Interviewer: The target is an ESAT-6-like protein from Williamsia.

Target sequence: MSELKVSTDEVSRASQSVRAAADSLDDRVRSLTERVDGLLNGGWKGQAADAFRKDWEQWLHGAKEVVGGLDSTSSLLASNASTYSDRESSNASSVGSSGSGLLNMDL

Starting minibinder: NKKKKKKKKLKKLIKKIRKEYDKQYAKKKKKGGGLSKNFMSKEDFAELLEILEDLVELTFEFDNEDPEEIAEHMLEPFLDQIKQ

Co-folded model of the target and the binder:
Amino acid sequence: MSELKVSTDEVSRASQSVRAAADSLDDRVRSLTERVDGLLNGGWKGQAADAFRKDWEQWLHGAKEVVGGLDSTSSLLASNASTYSDRESSNASSVGSSGSGLLNMDL
Amino acid sequence: NKKKKKKKKLKKLIKKIRKEYDKQYAKKKKKGGGLSKNFMSKEDFAELLEILEDLVELTFEFDNEDPEEIAEHMLEPFLDQIKQ
């Protein structure tokens, strides 16, 4: 009980910390995107503008992958904590019938 | 350390590009009193440089990127174009 509760609290705090990092990066990426779009849509044309747009789009794709990875990590951590909590409630009923340390993580 | 060295290189590149932009801006003003559609305005140029500084700061927070290399790659075609 206390060992599992401490692990659940640690997982939940890690999830919240990763969520905060993801949200902060996402906000800053969005803000930068608005400024870049303003520059590129504001009449800057030519080979240099085209090269910048290509590099910007590549950077933006990578930034979105980082934010998405943090979102996925946060969600996985939250799901593990929530699944354990849900499983503990429903498994109190099921595990009582099972009895011998069978750890079934399947549905 | 490596972060400090990288910021120093980027500062040198930005300084070089500002000098070249001012040179080309003055040159093009003399020739016709107007800038071509392909030549970036002073306001847009300042915004470009601010965008790249903010992009570098943000890239540092990814920890696994080389923000100076990215900024150099993005700036080189612009520098080449304004030198013409």
């Amino acid at each position: 009980m206390s060992e599992l509760k401490v692990s659940t609290d640690e997982v939940s705090r890690a999830s919240q910390s990763v969520r905060a990092a993801a949200d902060s990066l996402d906000d800053r990426v969005r803000s930068l995107t608005e400024r870049v779009d303003g520059l590129l849509n504001g009449g800057w044309k030519g080979q240099a503008a085209d090269a910048f747009r290509k590099d910007w789009e590549q950077w933006l794709h990578g930034a979105k992958e980082v934010v998405g990875g943090l979102d996925s990590t946060s969600s996985l951590l939250a799901s593990n904590a929530s699944t354990y909590s849900d499983r503990e409630s429903s498994n109190a009923s099921s595990v009582g019938s099972s009895g011998s340390g069978l750890l079934n993580m399947d549905l | 350390n490596k972060k400090k060295k990288k910021k120093k290189k980027l500062k040198k590149l930005i300084k070089k590009i500002r000098k070249e932009y001012d040179k080309q801006y003055a040159k093009k003003k003399k020739k016709g009193g107007g800038l071509s559609k392909n030549f970036m305005s002073k306001e847009d140029f300042a915004e470009l440089l601010e965008i790249l500084e903010d992009l570098v700061e943000l890239t540092f927070e990814f920890d696994n990127e080389d923000p100076e290399e990215i900024a150099e790659h993005m700036l080189e075609p612009f520098l080449d174009q304004i030198k013409q």

Every structure and binding outcome here comes from computer prediction, not measurement.

I'm deciding whether to order the binder's E61L mutant. Is it predicted to bind better or worse than the starting design?

Designer: Better, so it becomes the baseline. E61, in the binder's second helix, forms a salt bridge with target R28. Leucine gives that up and only grazes target L25 and R28. Such light contact hardly explains the gain, though a nonpolar neighbour may suit L25.

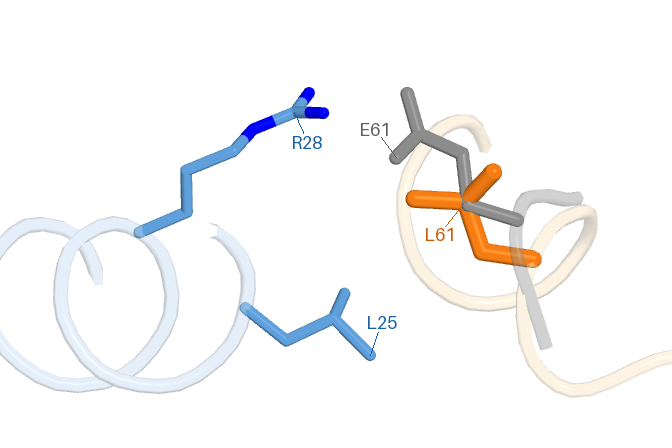
E61L near target L25 and R28, with the old side chain gray, the new one orange and target residues blue. Each close-up shows one of several predicted models, with close polar atoms joined by dashes; some don't hold up in repeat predictions, and the text doesn't count them.

Interviewer: Does M74R raise, lower or preserve predicted binding?

Designer: It lowers it sharply. M74, in the third helix, rests against target F52, D55 and W56, while the mutant has no reliable placement on the target. A charge probably costs too much beside those aromatic rings.

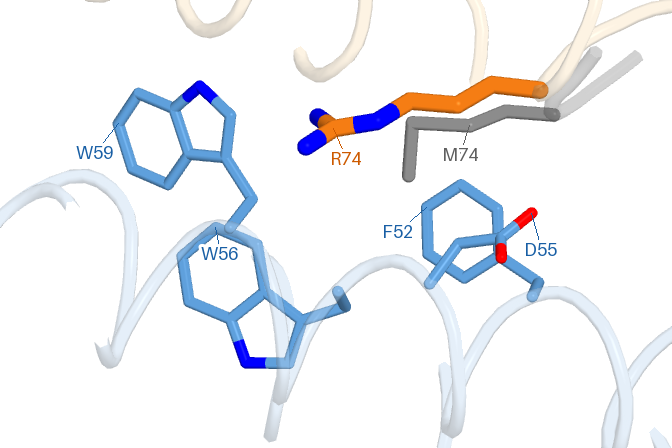
M74R laid onto the earlier design's pose, with target F52, D55, W56 and W59.

Interviewer: Would you call P67L affinity-enhancing, affinity-reducing or neutral?

Designer: Enhancing, by prediction, and it joins the baseline. The third-helix proline makes no lasting contact, whereas leucine reaches target W59, G62 and A63, plausibly covering a nonpolar patch. Binder L58 and F62 also gain target V29, although binder P77 loses its contacts.

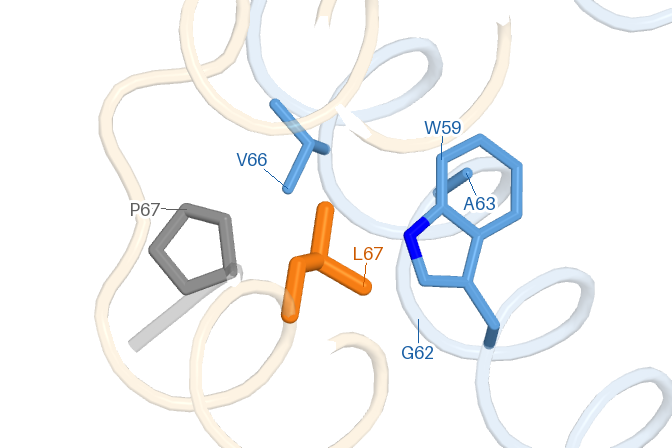
P67L with the old binder laid onto the new pose, beside target W59, G62, A63 and V66.

Interviewer: Should I expect better or worse binding from F62M?

Designer: Neither; the prediction is about the same, so F62 stays. This second-helix ring touches target L25, V29, W59, A63, V66 and V67. Methionine keeps only L25, A63 and V66, which suggests that a flexible hydrophobic side chain is enough.

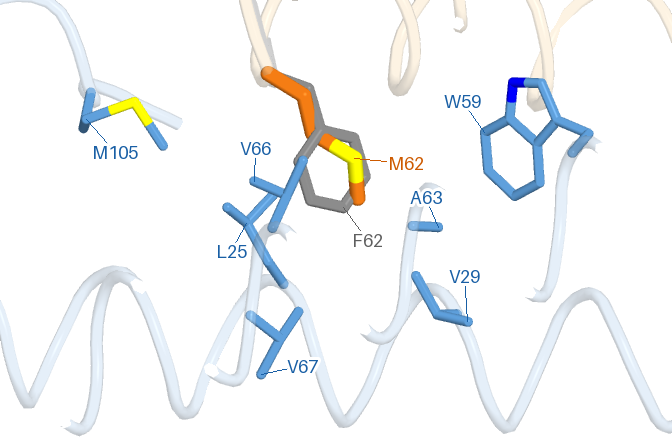
F62M among target L25, V29, W59, A63, V66 and V67.

Interviewer: What does N38S do to predicted binding?

Designer: It preserves it, and the baseline stands. Binder N38 sits in a loop and only brushes target K45. Serine makes no consistent contact, but there is little to lose.

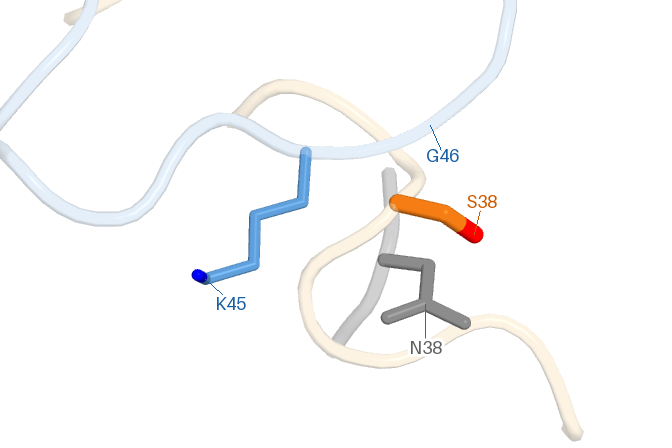
N38S near target K45 and G46.

Interviewer: How would you categorise L55E?

Designer: As strongly affinity-reducing in the prediction. L55, on the second helix, nestles against target L32, W56 and W59. With glutamate, no convincing complex emerges, probably because it would bury a negative charge among hydrophobic side chains.

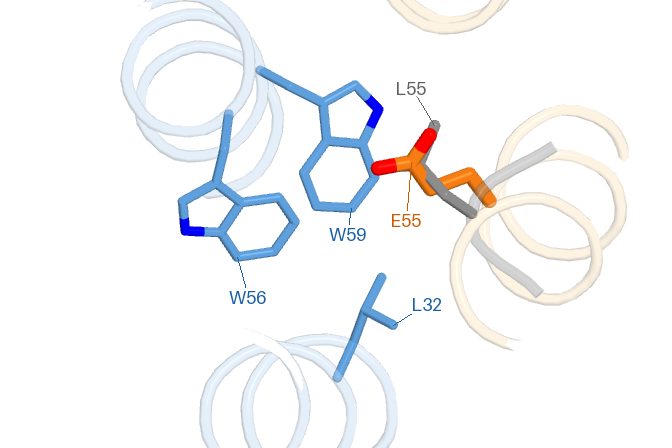
L55E beside target L32, W56 and W59.

Interviewer: Suppose I order L48I, E50Q, L55V and H73F together. Better or worse than the baseline?

Designer: Far worse, as modelled. On the second helix, I48 loses target F52, Q50 trades a salt bridge with target R35 for simple contact, and V55 keeps target W59 but loses L32 and W56. On the third, F73 gives up histidine's hydrogen bond to target D55. Thinner packing and lost polar bonds could both contribute, so no single mutation takes the blame.

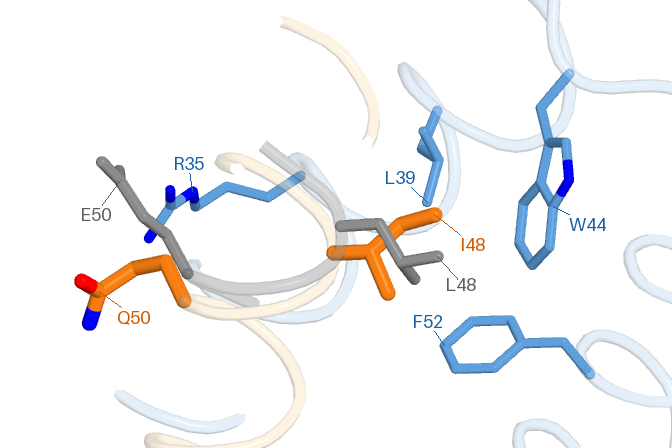
L48I and E50Q with target R35, L39, W44 and F52.

Interviewer: Does combining L58N, T59W, F62Y and M74L raise, lower or preserve binding?

Designer: It lowers predicted binding greatly, leaving no dependable pose. In the baseline, binder L58 lies against target R28, V29 and W59, and binder T59 hydrogen-bonds to that same tryptophan. Binder F62 and M74 supply hydrophobic packing. Added polarity at 58 or bulk at 59 could disrupt this, but the effects can't be separated.

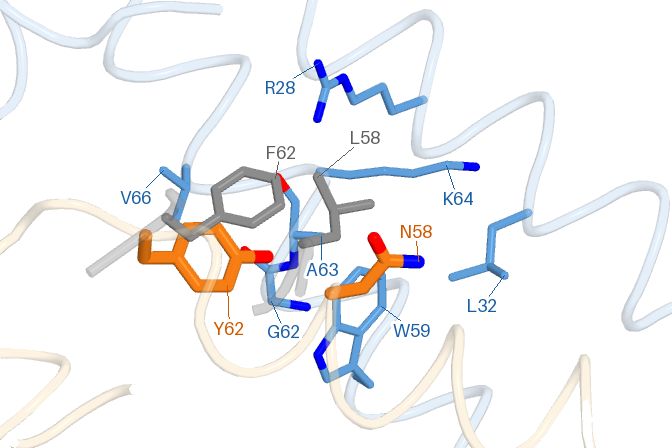
F62Y and L58N laid onto the earlier design's pose, with target R28, L32, W59, A63 and V66.

Interviewer: Which category fits L48Y, L58M, T59R and I70E together?

Designer: Predicted to be strongly affinity-reducing, again without a trustworthy complex. Binder L58, T59 and the third helix's I70 all meet target W59, so this puts new charges around its ring, a plausible problem. Tyrosine might also crowd the spot where binder L48 meets target L39, W44 and F52.

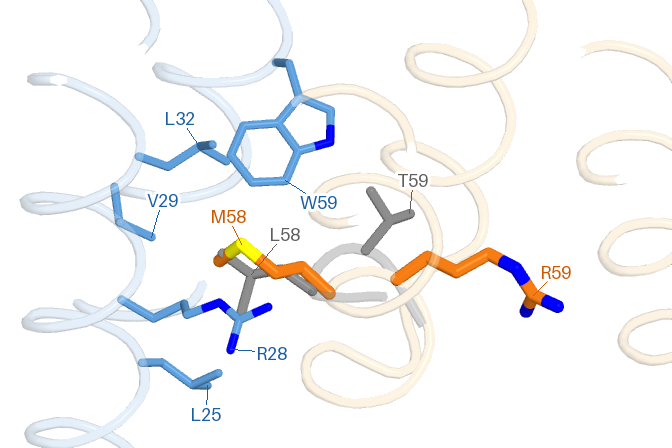
L58M and T59R with target L25, R28, V29, L32 and W59.

Interviewer: Is the mutant with L48I, E50D, L58I and F62L expected to bind better or worse?

Designer: About the same, so it isn't kept. Binder I48 loses target F52, but binder L52 picks it up. The shorter D50 hardly reaches target R35. Binder I58 exchanges target V29 for L32, and binder L62 retains target L25, W59, A63 and V66. The hydrophobic positions stay hydrophobic, which may explain the tolerance.

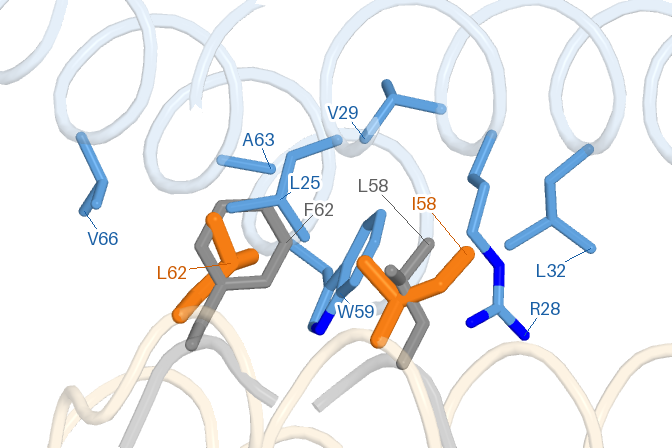
F62L and L58I with target L25, R28, V29, L32, W59, A63 and V66.

Interviewer: Does D54E raise, lower or preserve binding?

Designer: It preserves it in the model, and D54 stays. This second-helix aspartate pairs with target R35. The longer glutamate pairs with target R28 instead and touches L32, which binder L55 lets go. It looks like an even trade.

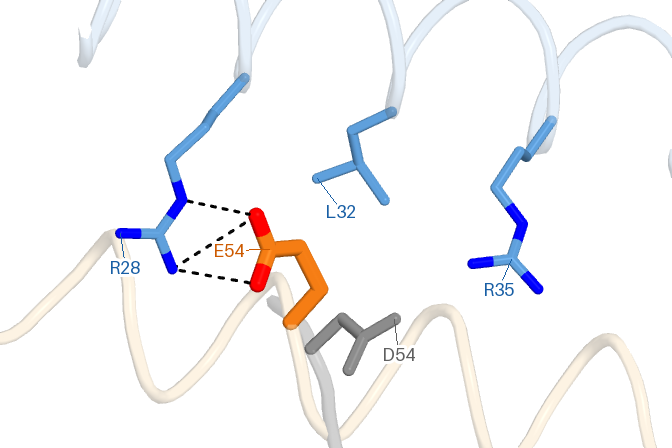
D54E with target R28, L32 and R35.

Interviewer: Categorise E47L, L55I, F62M and Q81H together.

Designer: Predicted affinity-enhancing, and this is the new baseline. On the second helix, L47 replaces a salt bridge to target R35 with packing against R35 and L39. Binder I55 keeps target W56 and W59 and trades L32 for F52, while M62 holds target L25, A63 and V66. On the third helix, H81 meets target A48, where glutamine had no stable contact by this stage. Some packing is lost, including binder M74 against target W56. F62M alone is neutral, so the gain probably involves the others, though none is isolated.

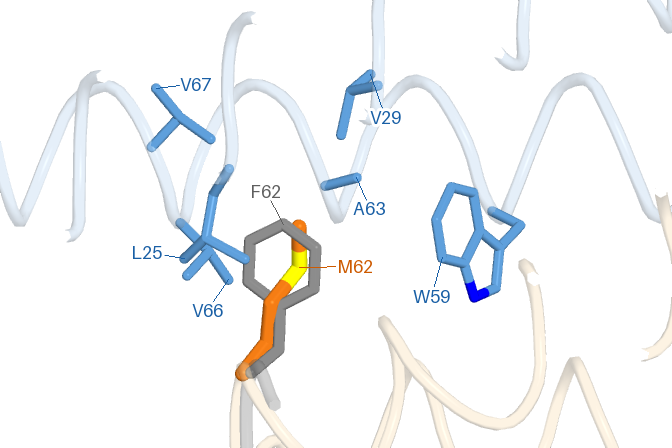
F62M with target L25, V29, W59, A63, V66 and V67.

Interviewer: If I order E57L, L67Y, M74N and H81K together, should I expect better or worse binding?

Designer: Far worse, by prediction. The binder shifts, and none of the new side chains holds a contact. Binder E57 only skims target R28, but the baseline's L67 covers target W59, G62 and A63, its M74 meets F52 and D55, and its H81 meets A48. The third helix seems to lose its grip, including binder H73's hydrogen bond to target D55.

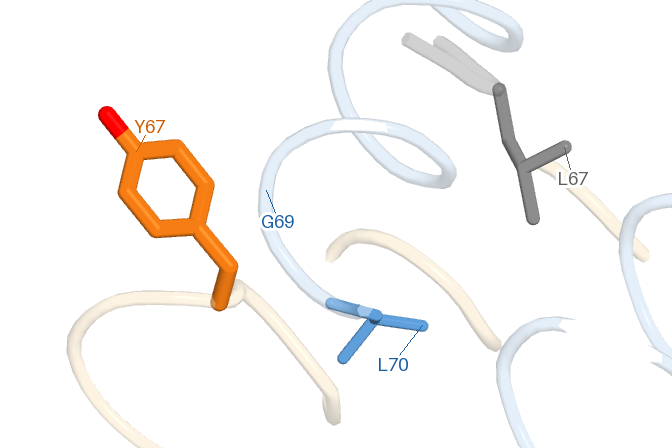
L67Y with the old binder laid onto the new pose, near target G69 and L70.

Interviewer: What happens to binding with L48V, I51L, D54E and L67A?

Designer: The prediction is that it drops. Binder V48 keeps target L39 and adds W44. At 51, in the second helix, leucine keeps isoleucine's contacts with target L32, R35, V36 and L39. Binder E54 again switches to target R28. Alanine at 67 scarcely reaches target W59 and loses G62 and A63. That makes it a natural suspect, given the earlier P67L gain, but it isn't tested alone.

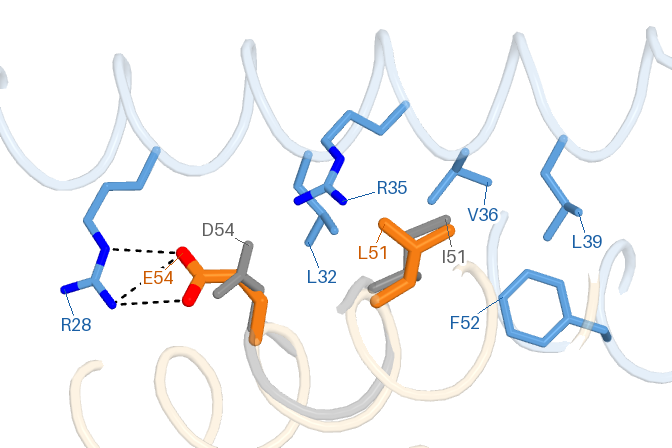
I51L and D54E with target R28, L32, R35, V36, L39 and F52.

Interviewer: Are T59M, H73N, M74R and H81Y together enhancing, reducing or neutral?

Designer: Strongly reducing for predicted affinity. Binder M59 and N73 lose the hydrogen bonds to target W59 and D55, respectively, while Y81 still meets target A48. Binder R74 forms a salt bridge with target D55 but no longer lies against F52. The new ion pair apparently can't offset the losses, consistent with M74R alone.

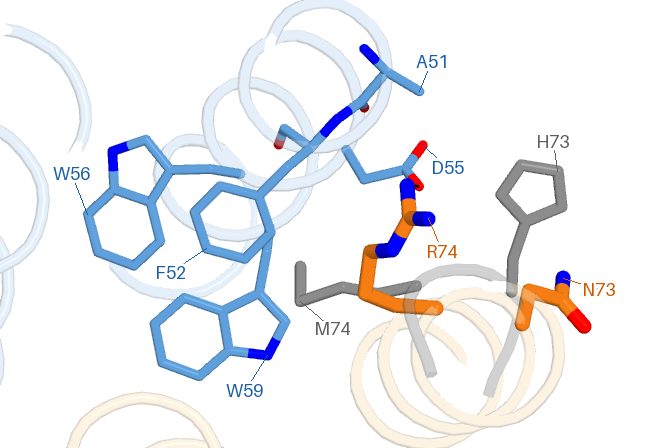
M74R and H73N with target A51, F52, D55, W56 and W59.

Interviewer: Would D54W be predicted to bind better or worse?

Designer: Neither, so the baseline holds. Aspartate touches target L32 and pairs with R35, while tryptophan lies across target S31, L32 and R35. The extra packing may make up for the salt bridge.

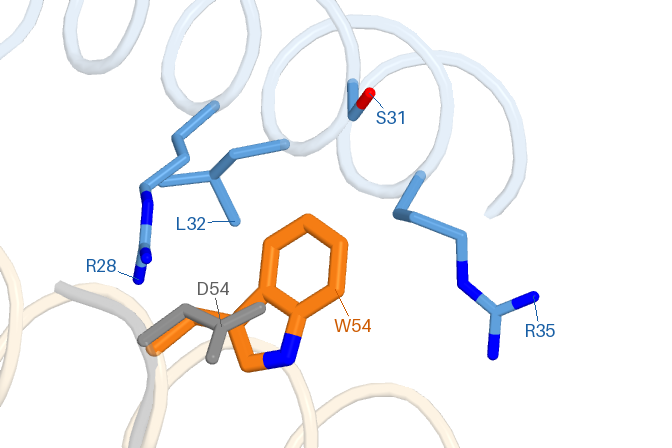
D54W with target R28, S31, L32 and R35.

Interviewer: Does K37A raise, lower or preserve binding?

Designer: It preserves predicted binding and isn't adopted. Neither lysine nor alanine at this binder loop position stays in touch with the target.

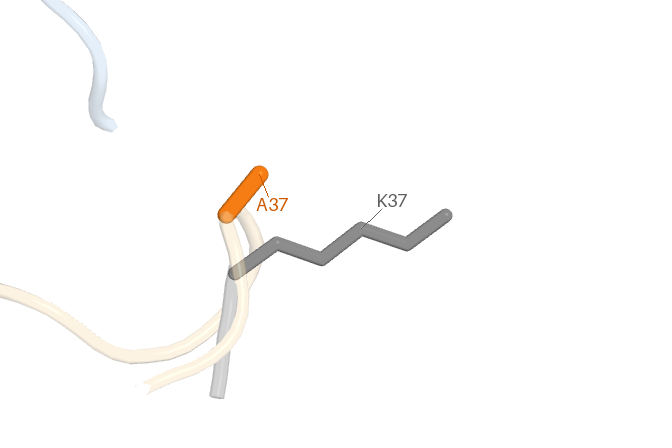
K37A, with no target residue close enough to draw.

Interviewer: How would you categorise N38S on this baseline?

Designer: Affinity-neutral in the prediction, so N38 remains. Asparagine brushes target K45, and serine brushes W44 and K45, probably too lightly to matter.

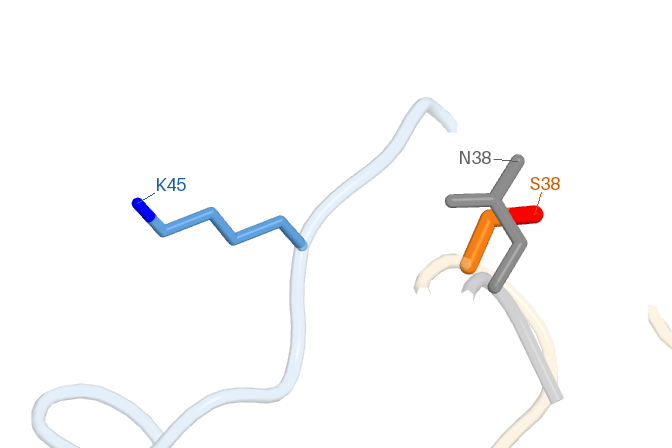
N38S near target K45.

Interviewer: Which design comes out best overall?

Designer: The one carrying E47L, L55I, E61L, F62M, P67L and Q81H. It is predicted to bind far better than the start, with a confidently modelled interface.

Its sequence is: NKKKKKKKKLKKLIKKIRKEYDKQYAKKKKKGGGLSKNFMSKEDFALLLEILEDIVELTFLMDNEDLEEIAEHMLEPFLDHIKQ

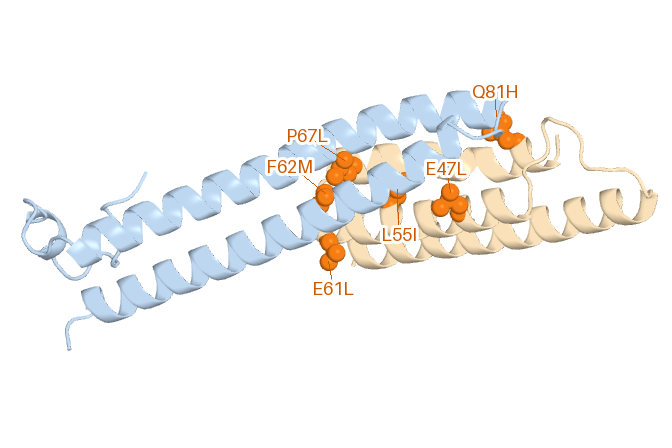
The final complex, with the target pale blue, the binder pale orange and side chains that differ from the start as orange spheres.

Interviewer: What does this target want from a binder?

Designer: The predictions favor a hydrophobic face on the second and third helices. Binder L47, L48 and I51 cover target L39, and I51 also reaches L32 and V36. Binder I55, L58, L67 and I70 surround target W59, while I55 and M74 meet target F52. Leucine or isoleucine suits binder position 55, leucine helps at 61 and 67, and 62 accepts phenylalanine, methionine or, in combination, leucine. At the margins, binder M40 and F78 meet target W44, and H81 meets A48.

They also favor keeping binder T59 and H73, which hydrogen-bond to target W59 and D55, though that evidence comes only from combined mutants. Salt bridges to the target's arginines look replaceable, and binder position 54 and loop positions 37 and 38 tolerate the changes tried. The clearest thing to avoid is a charge in the hydrophobic face, as with L55E or M74R. More tentatively, avoid shrinking the side chains at binder positions 55 and 67.